Biochemist: A methionine sits on a helix at this site, between a glutamate and an arginine, with a strand and glycine-rich loop nearby. The target is Coenzyme PQQ synthesis D from Desulfovibrionaceae, possibly one domain of it.

Target: MKLFKKKTKIAAPADRHAALAFVPVIPEGIRQSHETGGCVRLHYAAAPGRLAALVRGAAPVPRTLELDELGTAVWMLIDGRRPVSGIAQALAQRYKLHQSEAELSVSAFLRQLGRRGLIVLREP

Starting nanobody, numbered sequentially: QVQLQESGGGLVQAGGSLRLSCAASGSISDADFITWYRQAPGKQREWVATMTIEGVVSYASSVEGRFTLSRDNAKNTVYLQMNSLKPEDTAVYYCNLRIKGQNYWGQGTQVTVSS

How do they meet?

Structural biologist: Every structure here, and every gain, loss or tie, is calculated rather than measured. The binder's CDR2 covers that methionine, target M76, while CDR1 faces target E69. Framework residues and CDR3 meet the target's strand and loop from Q32 to G37.

Biochemist: Round one makes I53R and S58N in CDR2, with Q102K and N103D in CDR3. What happens?

Structural biologist: The set is predicted to impair binding. Binder I53 originally touches target R94, and S58 hydrogen-bonds to target Q32. The variant cannot be placed reliably, so the contacts offer no explanation.

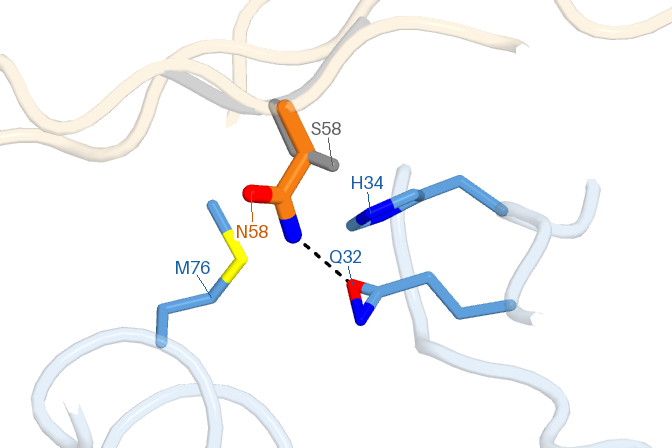
S58N near target Q32, H34 and M76, with the old side chain gray, the new one orange and target residues blue. Only one of the repeated predictions is pictured each time, with dashes for its possible hydrogen bonds; the text goes by what most predictions agree on, which may be fewer bonds.

Biochemist: What about D32S and F33L in CDR1, with R98H?

Structural biologist: That gives a poorer predicted binder. In the starting design, F33 rests against target G38, E69 and T72, and R98 forms a salt bridge with E69. The variant's position is uncertain, and no single edit can be blamed.

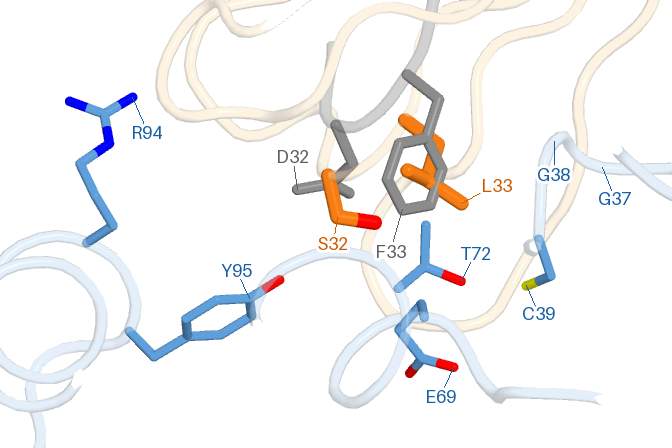
F33L and D32S near target G38, E69, T72 and R94.

Biochemist: And D32S alone?

Structural biologist: It is predicted to improve binding greatly. The aspartate pairs with target R94 but lies close to another negative charge, target E69. Serine hydrogen-bonds to E69 instead, and relieving that repulsion probably outweighs the lost salt bridge. This becomes the best design so far.

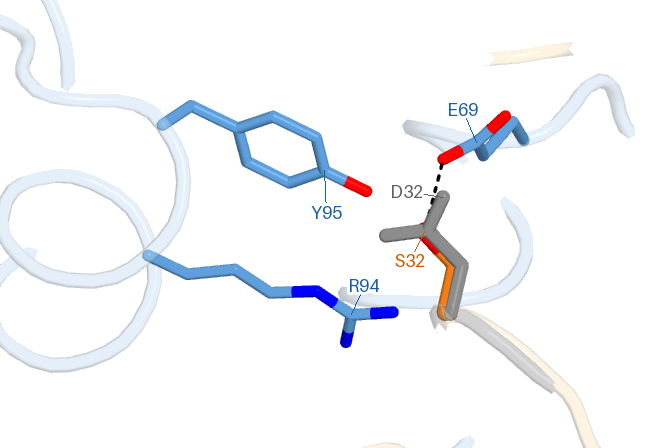
D32S beside target E69, R94 and Y95.

Biochemist: Next come T52S, I53R, V56P and S58N, all in CDR2.

Structural biologist: Together they make a better predicted binder, and all are kept. P56 lies against target M76, which valine only grazes, and N58 hydrogen-bonds to target H34 as well as Q32. Binder F33 also reaches M76, and S32 bonds to target R94. Closer coverage of the methionine may help, despite R53's positive charge near R94, but the credit is shared.

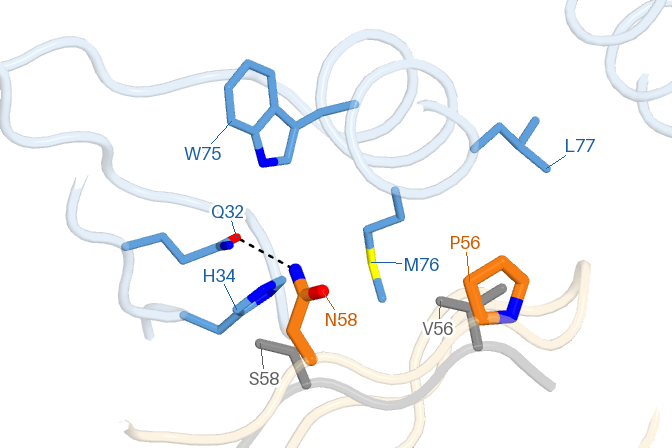
S58N and V56P near target Q32, H34 and M76.

Biochemist: What does reversing one of those, S52T, do?

Structural biologist: It is predicted to impair binding, so serine stays. Both residues touch target M76, but with threonine, binder F33 leaves M76 and meets target C39. The extra methyl group may disturb the fit around the methionine.

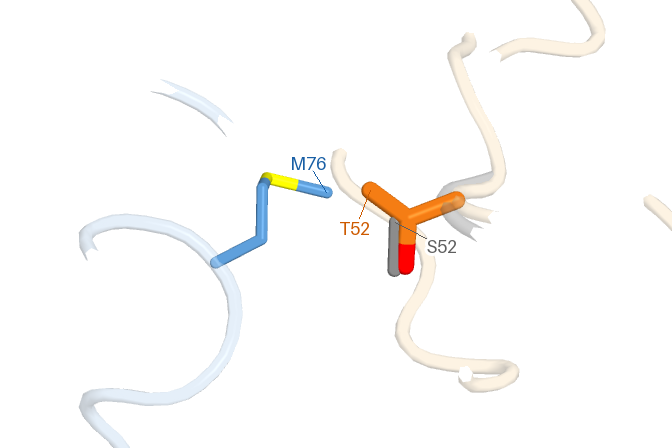
S52T beside target M76.

Biochemist: How do P56M, N58Q and R98H fare?

Structural biologist: They are predicted to improve binding and are carried forward. The longer M56 reaches target L77 as well as M76, while Q58 keeps the bonds to target Q32 and H34. Binder Y37 and N103 gain hydrogen bonds to the target backbone at H34 and G37, respectively. These gains plausibly offset losing the salt bridge from binder 98 to E69 and the bond from S32 to R94.

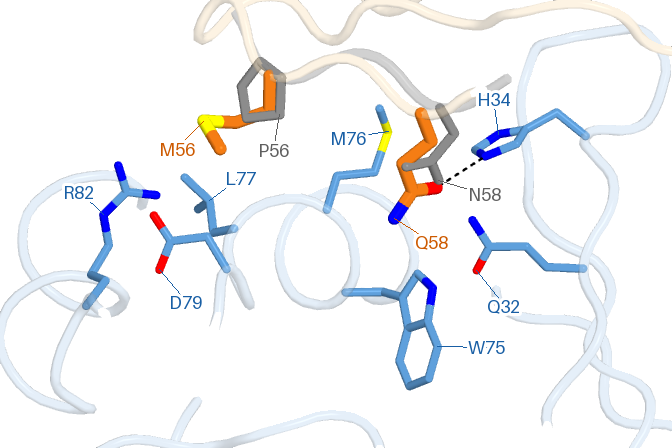
N58Q and P56M near target Q32, H34, M76 and L77.

Biochemist: And F33L by itself?

Structural biologist: The result is a much poorer predicted binder. Phenylalanine spans target G38, E69, T72 and M76, whereas leucine keeps only G38 and T72. Binder Y37 also loses its bond to the target's T36 backbone. Leucine is hydrophobic too, but apparently cannot cover what the broad ring does.

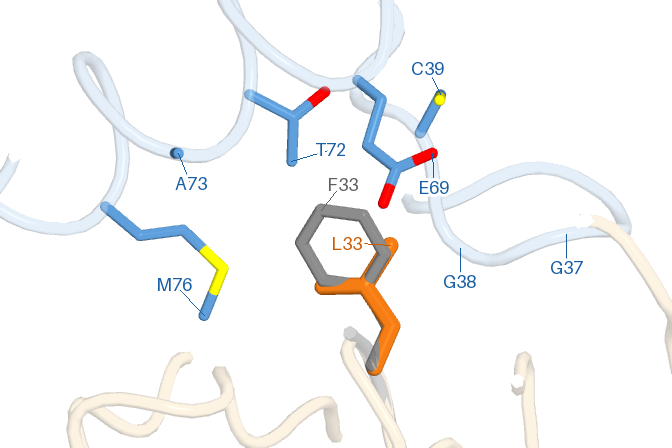
F33L among target G38, E69, T72 and M76.

Biochemist: What comes of R53W in CDR2?

Structural biologist: Tryptophan is predicted to impair binding. It removes the like-charge pairing with target R94, touches target A73, L77, R94 and Y95, and comes with new hydrogen bonds from CDR1. However, binder E54 loses its salt bridge to R94, and Y37 its bond to target T36. Those losses may outweigh the added contact.

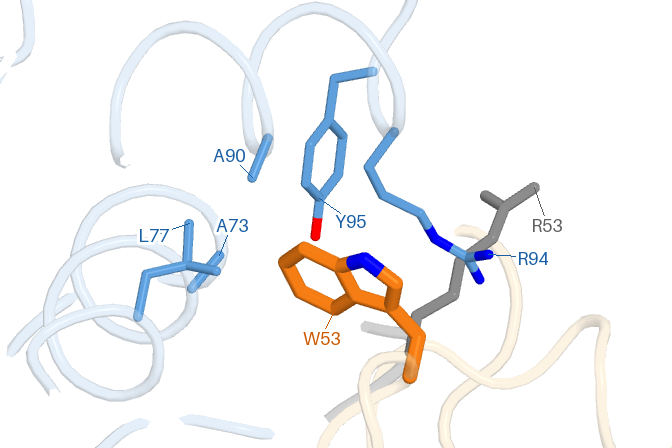
R53W near target A73, L77, R94 and Y95.

Biochemist: S52Y is next.

Structural biologist: That is a far poorer predicted binder, with no dependable placement. Serine sits against target M76, and since threonine also fares worse, I suspect there is little room for a ring.

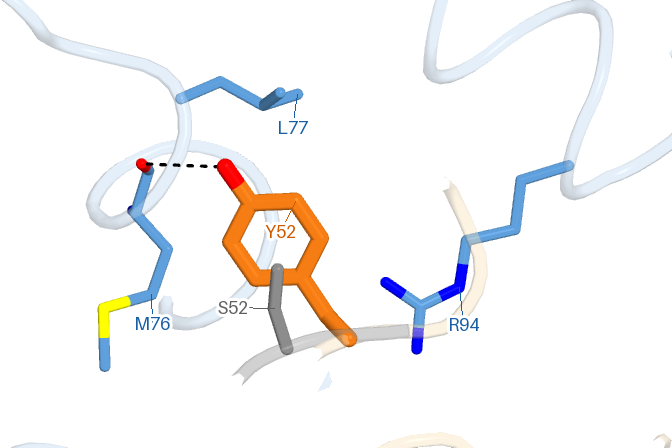
S52Y near target M76, L77 and R94.

Biochemist: And T50D, also in CDR2?

Structural biologist: It is predicted to impair binding severely. Threonine nestles against target H34 and M76. The variant's arrangement is unresolved, but burying a charge beside methionine would probably be costly.

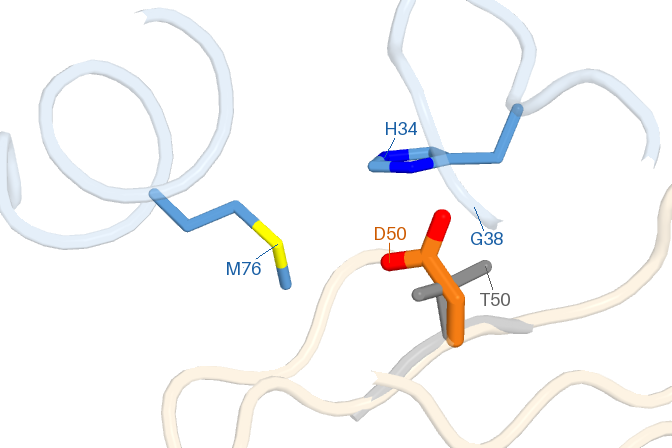
T50D, overlaid on the earlier design's pose, near target H34, G38 and M76.

Biochemist: What about M51S, R53Y and N103R?

Structural biologist: They yield a much poorer predicted binder. Beforehand, binder M51 only brushes target M76, R53 neighbors target R94, and N103 bonds to the target's G37 backbone. Without a trustworthy model of the new complex, the cause stays open.

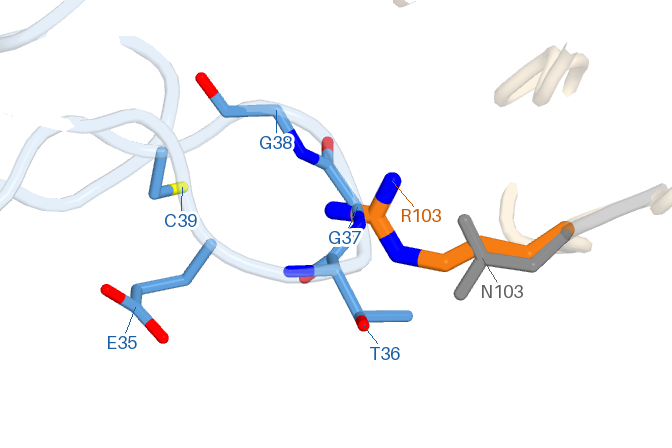
N103R, overlaid on the earlier design's pose, near target T36, G37 and G38.

Biochemist: Then F33P, R53P and H98F?

Structural biologist: These are predicted to impair binding sharply, and the variant's placement is doubtful. The edits remove the F33 ring and replace the histidine lying against target G37. Prolines could also distort the binder's loops, though these effects cannot be separated.

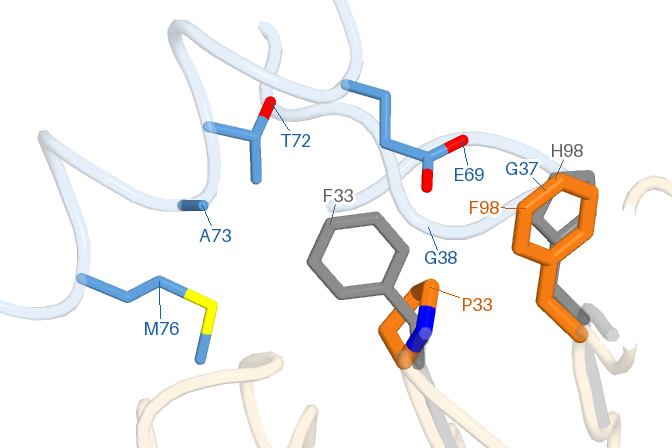
F33P and H98F, overlaid on the earlier design's pose, near target G37, E69, T72 and M76.

Biochemist: This round combines A31V, S32D, M56V and Q58S.

Structural biologist: The combination is a far poorer predicted binder. D32 regains the salt bridge to target R94 but gives up serine's bond to E69. V56 no longer reaches target L77, and S58 loses target H34 and M76. Binder 31 makes no stable contact either way. H98 gains a bond to E69, seemingly too little compensation.

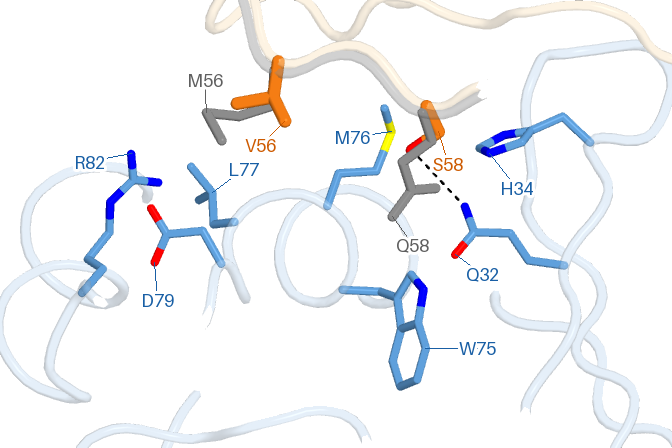
Q58S and M56V near target Q32, H34, M76 and L77.

Biochemist: What do F33D, Q58R and N96D do?

Structural biologist: They are predicted to impair binding heavily, leaving no credible pose. The ring that touches target E69 becomes an acid that might repel it, and the glutamine bonding to target Q32 and H34 is replaced. Binder N96 has only marginal contact with target G37 to lose.

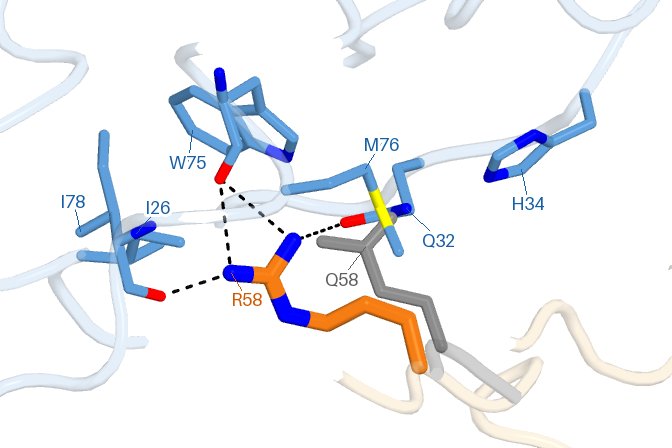
Q58R near target Q32, H34, W75 and M76.

Biochemist: And S32L, T50I and R53K?

Structural biologist: Predicted binding is essentially unchanged, so the best design so far stands. L32 touches target E69 without a hydrogen bond, while H98 gains one to it. I50 adds contact with target G38, and K53 rests against target R94. Binder Y37 and R45 lose bonds to target T36, and Y37 also to H34. Gains and losses appear to cancel.

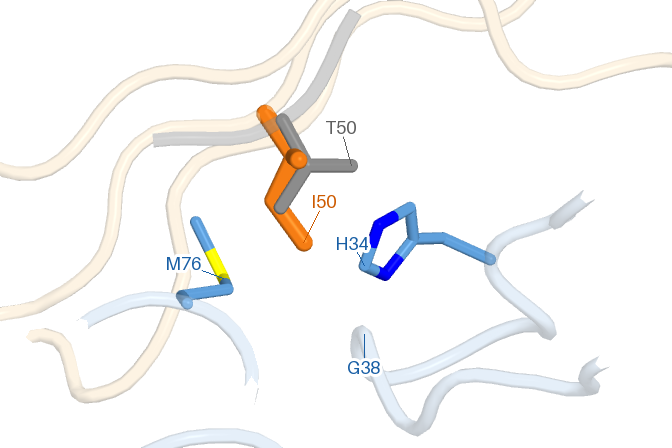
T50I beside target H34, G38 and M76.

Biochemist: How about F33V, T50V, S52D and R53T?

Structural biologist: Here we get a much poorer predicted binder, with no reliable docking position. Binder residues 33, 50 and 52 all touch target M76 beforehand, so shrinking the ring while adding a nearby charge could spoil that patch.

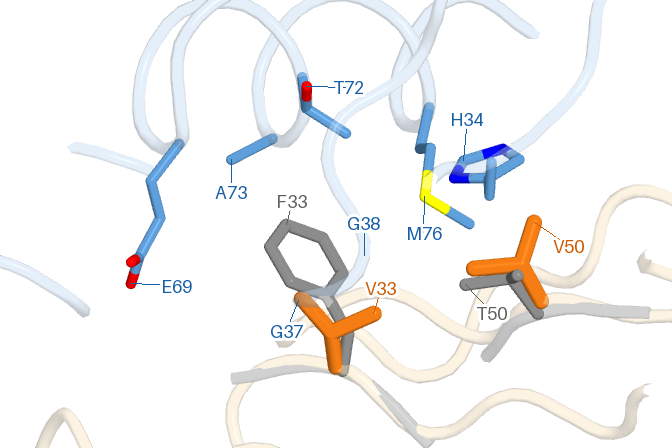
F33V and T50V, overlaid on the earlier design's pose, near target H34, G38, T72 and M76.

Biochemist: What follows from S32H, E54Y and H98T?

Structural biologist: The trio is predicted to impair binding substantially. H32 still bonds to target E69, and T98 adds a bond to the target's G37 backbone. Y54 keeps contact with target L77 and R94 and adds A90, but cannot form glutamate's salt bridge to R94. That loss is a plausible cause, though it is not isolated.

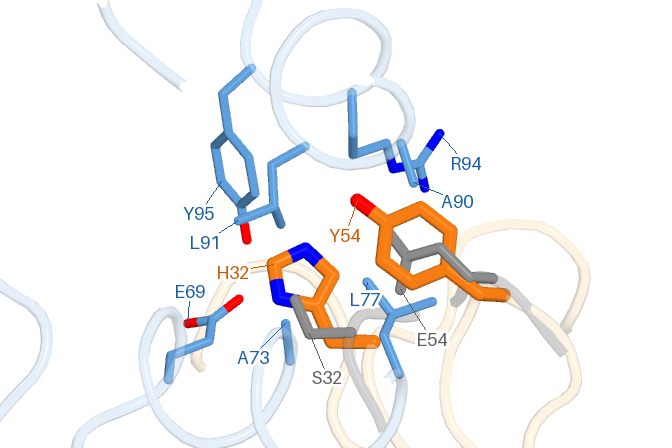
E54Y and S32H near target E69, L77, A90 and R94.

Biochemist: And S32T, T35S and T50A?

Structural biologist: They make a far poorer predicted binder. T32 lacks serine's hydrogen bond to target E69, S35 loses a faint touch on target G38, and A50 keeps target H34 but loses M76. Reduced coverage of the methionine may contribute.

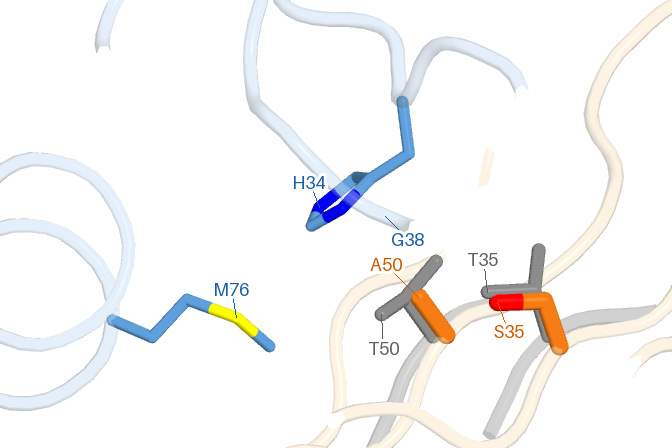
T50A and T35S near target H34, G38 and M76.

Biochemist: Which design comes out best overall?

Structural biologist: The one from round six, a far better predicted binder than the start, with a confidently modelled interface. Its net edits are D32S, T52S, I53R, V56M, S58Q and R98H.

Final sequence: QVQLQESGGGLVQAGGSLRLSCAASGSISDASFITWYRQAPGKQREWVATMSREGMVQYASSVEGRFTLSRDNAKNTVYLQMNSLKPEDTAVYYCNLHIKGQNYWGQGTQVTVSS

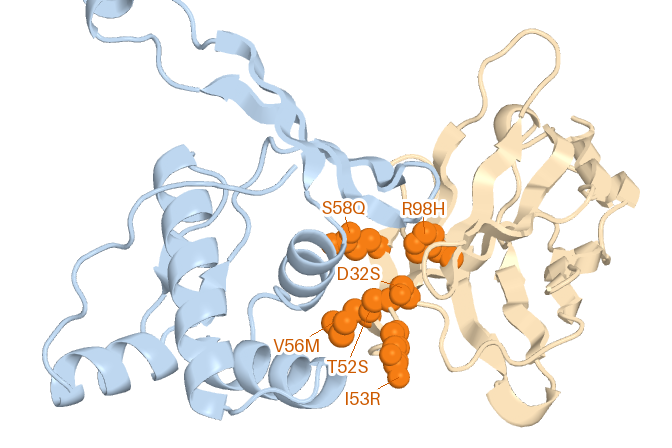
The final complex, with the target pale blue, the binder pale orange and side chains that differ from the start as orange spheres.

Biochemist: So what does this target want from a binder?

Structural biologist: The predictions favor a close, uncharged fit around target M76: phenylalanine at binder 33, threonine or possibly isoleucine at 50, and a small serine at 52. Beside target E69, they favor serine over aspartate at binder 32. Methionine at 56 reaching target L77 and glutamine at 58 bonding to target Q32 and H34 also look useful, although their support comes from combined edits.

Around that center, the favored design pairs binder E54 with target R94 and holds the target's strand and loop through Y37, R45, W47, H98, N103 and W105. The predictions argue against acids at binder 32 or 50, a smaller side chain at 33, bulk at 52, and extra hydrophobic contact that costs the E54 salt bridge.